# Side-chain replacements in a minibinder against an Alteromonas DUF5675 protein

The binder covers a surface of strands, loops and a short helical stretch on a DUF5675 domain-containing protein from Alteromonas. Aromatic rings lie there among charged and polar side chains.

Target sequence: MKLWLNRLSTDNQGTPGHLFLGPWTAHTLELPWRDNQPNISCIPAGEYPIRLVKTRKPIGGRSHLYLIENVPGRTSILFHAGTFAGNKDEGFKTSVLGCVLTGYRTGSYQNQRAIFDTRRAVGDMLAILGGKPSTLIITNGWEKTHD

Starting minibinder, 84 residues: NAEEEFDKKAKKIMEMPIDQQEKKVKKPDLEKKFNEVLEDEELMKLMKEGKIDPIEVIFDVLDEYPLSPEEMEEMADKYKKLFQ

Every structure and outcome here is computed, and none rests on a binding measurement.

At the start, Ile55 and Phe59 of binder helix 4 share a patch that includes target Phe84, Tyr109 and Phe116. Binder Asp60 and Glu64 form salt bridges with target Arg119, while Asp63 hydrogen bonds to the nearby target backbone. Helix 5 reaches target Arg105, Tyr109 and Phe116.

All replacements are in the binder. Each variant is built from, and compared with, the best design so far, called the template.

## Phe6 to Tyr, Asp63 to Trp

Phenylalanine 6 to tyrosine with aspartate 63 to tryptophan is predicted to be unfavorable for binding. In the template, Phe6 of helix 1 has no lasting target contact, whereas Asp63 hydrogen bonds to the backbone of target Asp117, Thr118 and Arg119. The variant cannot be placed reliably, plausibly because a bulky indole cannot accept those bonds as a carboxylate does.

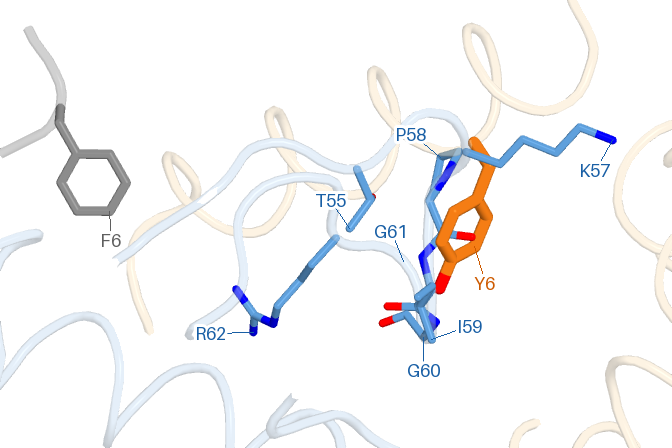
Phenylalanine 6 to tyrosine, overlaid on the template's pose near target Lys57, Pro58 and Ile59, with the old side chain gray, the new one orange and target residues blue. Each close-up shows one of several predicted models, with close polar atoms joined by dashes; the text follows the consensus of the predictions, so the two can differ.

## Asp53 to Val, Glu64 to Ser

The variant with aspartate 53 to valine and glutamate 64 to serine is dropped, as it is predicted to bind worse. Loop residue Asp53 pairs with target Lys93 in the template, and Glu64 with target Arg119. Removing both charges may explain the loss, though the new arrangement is uncertain.

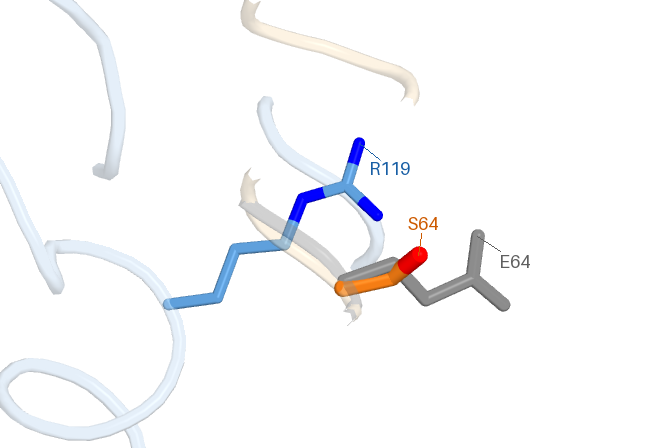
Glutamate 64 to serine, beside target Arg119.

## Met14 to Glu, Met47 to Ile, Pro69 to Ile

Combining methionine 14 to glutamate, methionine 47 to isoleucine and proline 69 to isoleucine likely favors complex formation, and all three enter the template. Positions 14 and 47, in helices 1 and 3, have no persistent target contact before or after. In helix 5, Pro69 rests against target Arg105, while Ile69 meets target Phe116, a suitable partner for a branched hydrocarbon. That contact may help, but the binder also shifts, bringing Asp63 near the like-charged target Asp117.

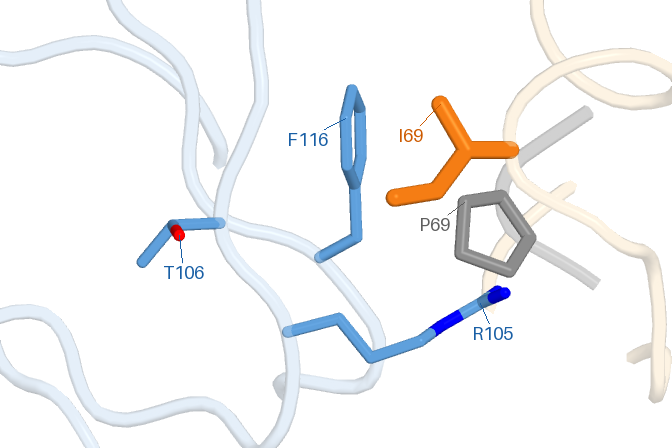
Proline 69 to isoleucine, with target Arg105, Thr106 and Phe116.

## Phe6 to Ile, Asp60 to Gln

With phenylalanine 6 to isoleucine and aspartate 60 to glutamine, predicted affinity stays about the same, so the template stands. Position 6 still lacks a regular partner. At position 60, a hydrogen bond replaces the salt bridge to target Arg119, and in the shifted pose Asp63 stops packing against that arginine. A neutral polar group appears to be an adequate substitute here.

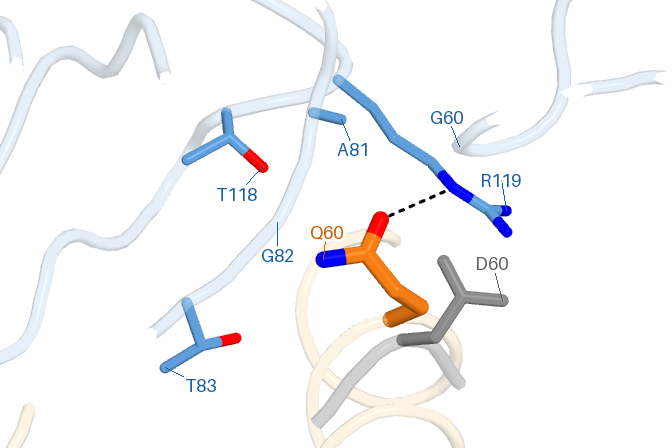
Aspartate 60 to glutamine, near target Thr83, Thr118 and Arg119.

## Phe6 to Met, Asp63 to Ser

Phenylalanine 6 to methionine with aspartate 63 to serine is modelled as unfavorable for binding, and no dependable pose emerges. Phe6 has no stable contact to lose, so suspicion falls on position 63. Serine is polar, but probably too short to reproduce aspartate's hydrogen bonds to the target backbone and target Thr118.

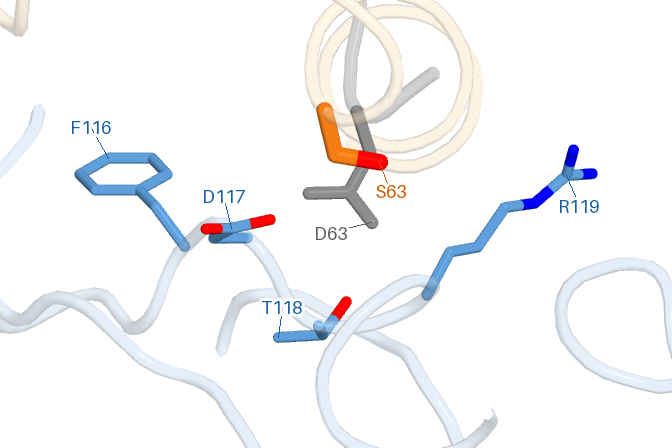
Aspartate 63 to serine, beside target Phe116 through Arg119.

## Ile69 to Lys, Ala76 to Ile

The variant with isoleucine 69 to lysine and alanine 76 to isoleucine is dropped, with far worse predicted binding. In the template these helix 5 residues lie against target Phe116 and Tyr109, respectively. Lysine brings charge to a nonpolar contact, and isoleucine may crowd a space that fits a methyl group. Without a trustworthy pose, both explanations remain open.

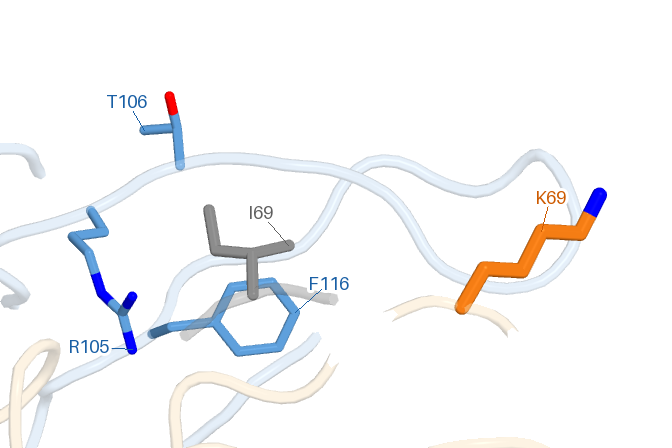
Isoleucine 69 to lysine, overlaid on the template's pose, with target Arg105, Thr106 and Phe116.

## Lys11 to His, Ile18 to Val

Lysine 11 to histidine with isoleucine 18 to valine likely leaves complex formation unaffected, and neither is kept. Position 11 in helix 1 and position 18 in a loop make no sustained target contact in either design, which fits the neutral prediction.

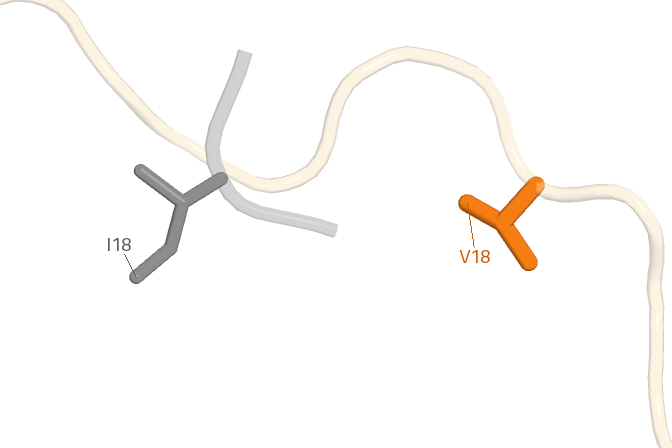
Isoleucine 18 to valine, with the template overlaid on the new pose and no target residue near enough to draw.

## Met16 to Asp, Asp53 to Gln

In the event of methionine 16 to aspartate and aspartate 53 to glutamine, affinity is expected to decrease sharply. Both sit in loops: Met16 does not engage the target, and Asp53 now only grazes target Lys93. These sparse contacts do not explain the loss, and the variant's placement is unresolved.

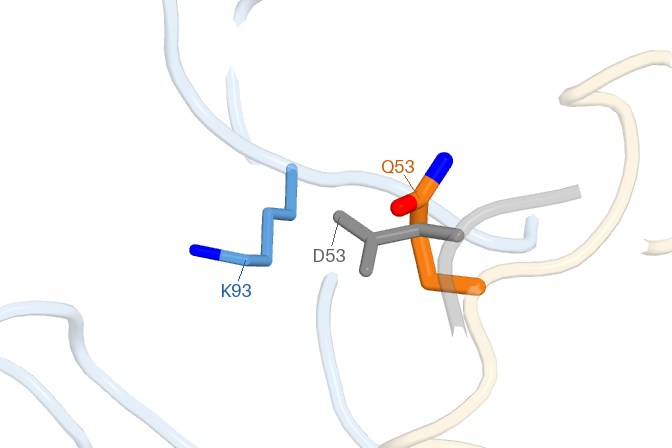
Aspartate 53 to glutamine, beside target Lys93.

## Ser68 to Glu, Asp77 to Met

Serine 68 to glutamate with aspartate 77 to methionine is predicted to be unfavorable for binding. Loop residue Ser68 merely brushes target Arg105, but Asp77 in helix 5 hydrogen bonds to target Tyr109. Methionine is a poor acceptor for a tyrosine hydroxyl, so that bond is probably lost, although no reliable pose confirms it.

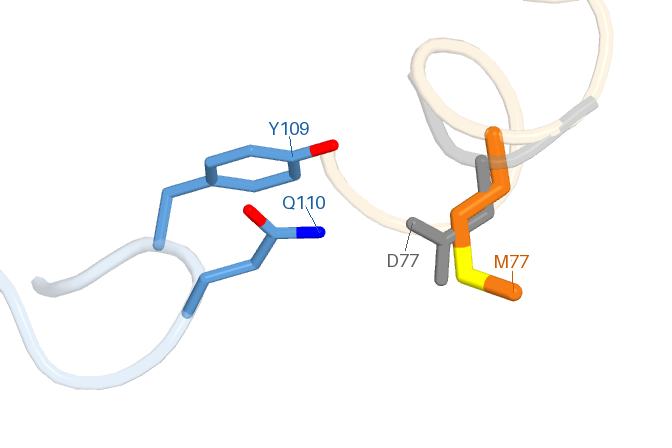
Aspartate 77 to methionine, with target Tyr109 and Gln110.

## Glu64 to Met, Met72 to Ile

The variant with glutamate 64 to methionine and methionine 72 to isoleucine is a keeper, predicted to bind better, and becomes the template. Met64 gives up the salt bridge but still lies along target Arg119, and Ile72 retains the contact with target Phe116. As the binder shifts, Asp63 loses its close approach to target Asp117. Better nonpolar fit or reduced repulsion could account for the gain.

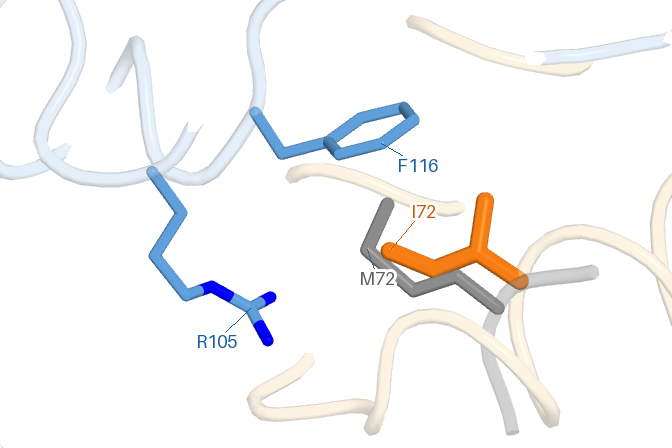
Methionine 72 to isoleucine, with target Arg105 and Phe116.

## Lys24 to Gln, Met64 to Gln, Ile72 to Lys

Combining lysine 24 to glutamine, methionine 64 to glutamine and isoleucine 72 to lysine likely disfavors complex formation strongly. Loop position 24 stays out of the interface, and Gln64 still touches target Arg119. Lys72 trades packing against target Phe116 for a salt bridge with target Asp117. In the shifted pose Asp53 regains its bridge to target Lys93, but Asp63 loses packing against target Thr118 and its bond to the target Arg119 backbone. The new ion pairs apparently fail to compensate.

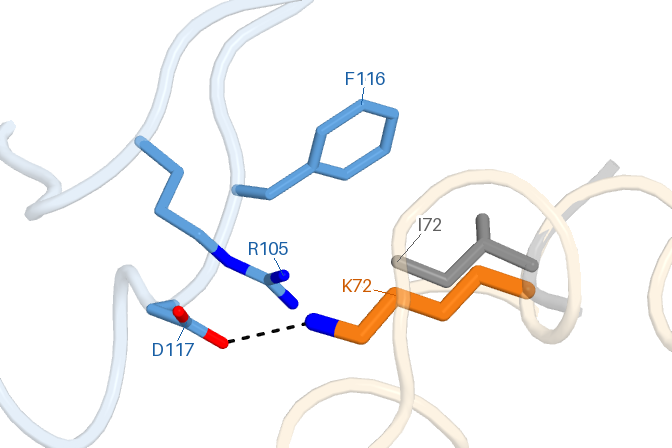
Isoleucine 72 to lysine, with target Arg105, Phe116 and Asp117.

## Ala10 to Lys, Leu30 to Ile

With alanine 10 to lysine and leucine 30 to isoleucine, affinity is expected to increase, and both are carried forward. Ala10 in helix 1 skims target His27, while Lys10 has no steady partner; neither residue at position 30, in helix 2, has one. The binder repositions, and its Lys80 gains a hydrogen bond to target Gln110, so the benefit seems indirect.

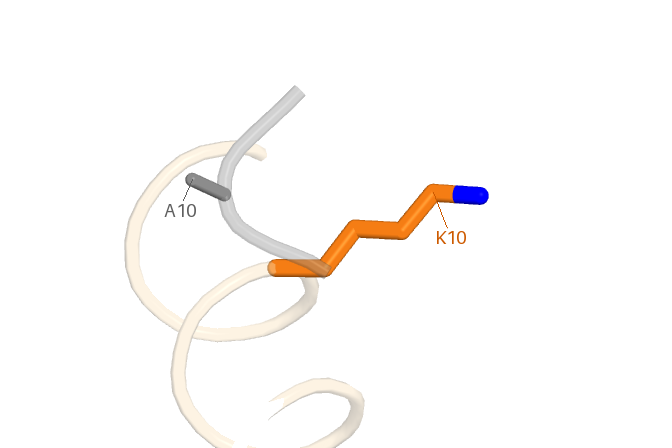
Alanine 10 to lysine, with the previous template overlaid on the new pose and no target residue within drawing range.

## Ile18 to Val, Met64 to Trp

Isoleucine 18 to valine with methionine 64 to tryptophan is computed to be highly unfavorable for binding. Val18 remains outside the interface and appears earlier in a neutral variant, which points toward Trp64. Like methionine, it lies against target Arg119. Its rigid ring may fit less well, but the contacts alone do not explain so large a loss.

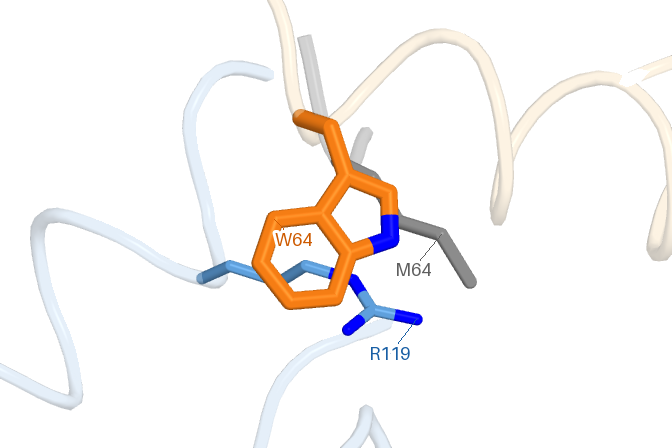
Methionine 64 to tryptophan, beside target Arg119.

## Glu56 to Asp, Glu73 to Lys

The variant with glutamate 56 to aspartate and glutamate 73 to lysine is kept as the template, with better predicted binding. In helix 4, the shorter Asp56 preserves the hydrogen bond and packing with target Ser95. In helix 5, Glu73 hardly reaches target Ser108 and Tyr109, whereas Lys73 bonds to the backbone of the first and rests against the second. Lysine plausibly suits this spot because its amine can donate to a carbonyl while its hydrocarbon stem covers a ring. Binder Ile55 and Ile69 also gain contacts with target Phe84 and Arg105, respectively.

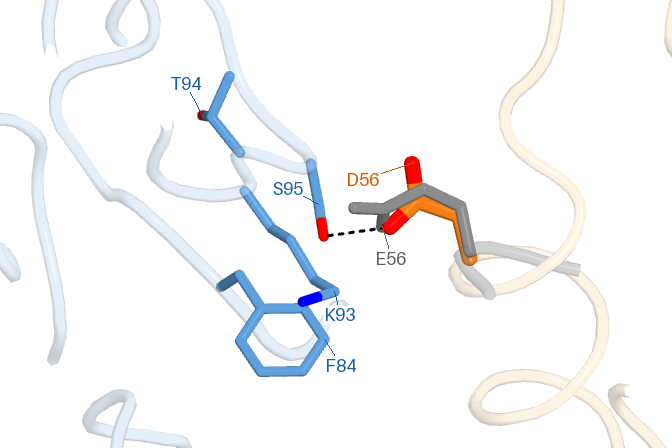
Glutamate 56 to aspartate, with target Phe84, Lys93, Thr94 and Ser95.

## Ala2 to Ile, Ser68 to Ala

Alanine 2 to isoleucine with serine 68 to alanine likely disfavors complex formation by a wide margin. In the template, Ala2 of helix 1 sits against target Trp4, and Ser68 lightly touches target Arg105. Isoleucine may be too bulky, or the serine hydroxyl may stabilize the start of helix 5. The variant's pose is too uncertain to tell.

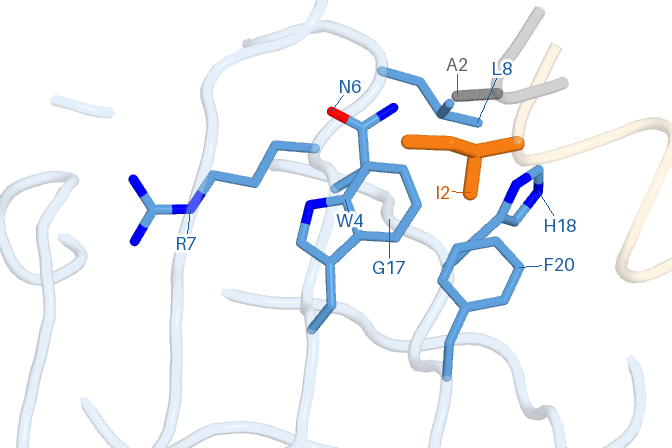
Alanine 2 to isoleucine, overlaid on the template's pose, near target Trp4, His18 and Phe20.

## Lys10 to Pro, Ala76 to Ser

In the event of lysine 10 to proline and alanine 76 to serine, predicted affinity falls steeply, and no convincing pose remains. Lys10 only skirts target Thr25, His27 and Tyr104, but proline lacks a backbone amide hydrogen and could disrupt helix 1. Serine meanwhile adds polarity where Ala76 meets target Tyr109.

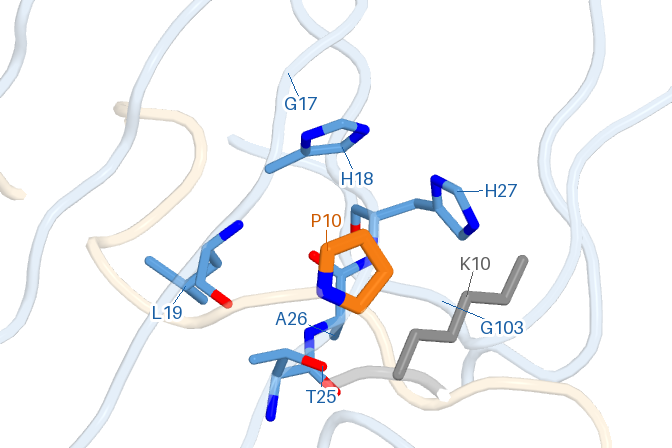
Lysine 10 to proline, overlaid on the template's pose, near target His18, Thr25 and His27.

## Glu5 to Gly, Asp63 to Ser, Leu67 to Phe

Together, glutamate 5 to glycine, aspartate 63 to serine and leucine 67 to phenylalanine are predicted to be very unfavorable for binding. Glu5 has only a glancing contact with target Phe20, but glycine may loosen helix 1. Ser63 again threatens the hydrogen bonds around target Thr118, and Phe67 could disturb the loop whose backbone bonds to target Arg105. The variant has no well-defined pose, and these effects cannot be separated.

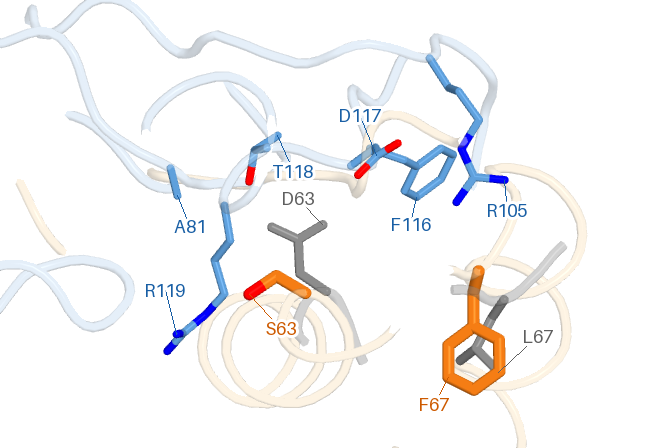
Aspartate 63 to serine and leucine 67 to phenylalanine, overlaid on the template's pose, with target Arg105 and Phe116 through Arg119.

## Glu5 to Lys, Met64 to Glu

The variant with glutamate 5 to lysine and methionine 64 to glutamate is dropped, as modelled binding is worse. Lys5 loses the faint contact with target Phe20. Glu64 restores the salt bridge to target Arg119, and Asp53 pairs again with target Lys93. Exposed ion pairs may repay little of the cost of shedding water, though Lys5 could also be responsible.

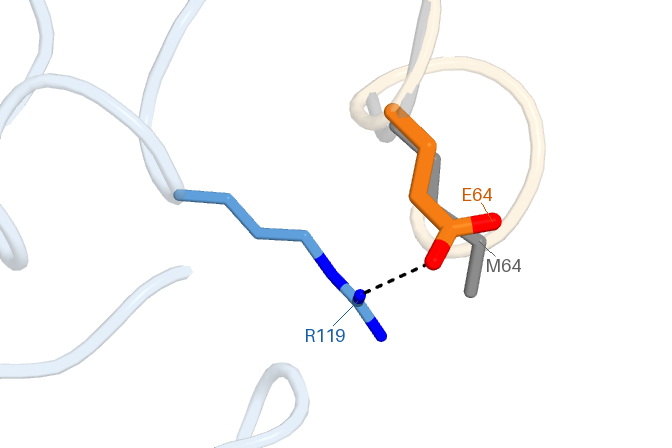
Methionine 64 to glutamate, beside target Arg119.

## The final design

The best design is the template that acquires Asp56 and Lys73, and it is predicted to bind far better than the start. It also carries Lys10, Glu14, Ile30, Ile47, Met64, Ile69 and Ile72, and its interface is modelled with confidence.

Final sequence: NAEEEFDKKKKKIEEMPIDQQEKKVKKPDIEKKFNEVLEDEELMKLIKEGKIDPIDVIFDVLDMYPLSIEEIKEMADKYKKLFQ

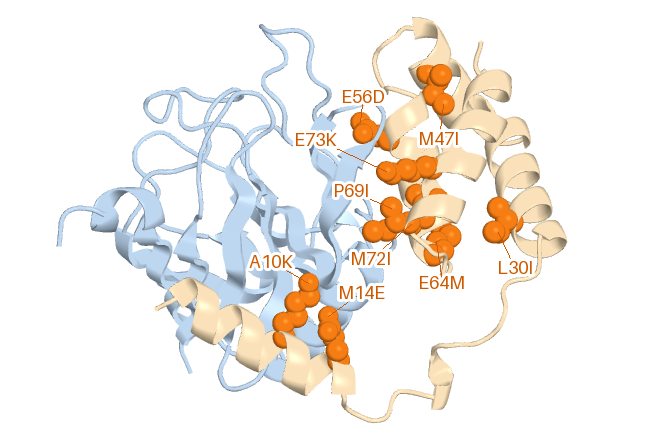
The final complex, with the target pale blue, the binder pale orange and side chains that differ from the start as orange spheres.

## What this target wants from a binder

The predictions favor nonpolar cover for target Phe84, Tyr109 and Phe116, supplied by binder Ile55, Phe59, Ile69, Ile72 and the small Ala76. Helix 1 extends the interface: Ala2 meets target Trp4, while Phe6, Lys9 and Ile13 cover the strands around target Phe20 and Thr25.

Among polar contacts, they favor aspartate at position 63, bonded to the backbone of target Asp117 through Arg119; every variant that removes it fares worse. Binder Asp56, Lys73, Asp77 and Lys80 add hydrogen bonds to target Ser95, Ser108, Tyr109 and Gln110, respectively. Target Arg119 appears to suit a flexible methionine at binder position 64, with aspartate or glutamine at 60.

The predictions argue against lysine at 69 or 72, tryptophan at 64, larger or polar residues at 76, bulk at 2, and proline or glycine in helix 1. Since the replacements come in groups, each preference is an inference. Overall, preserved packing and backbone hydrogen bonds are a better guide to predicted binding here than added salt bridges.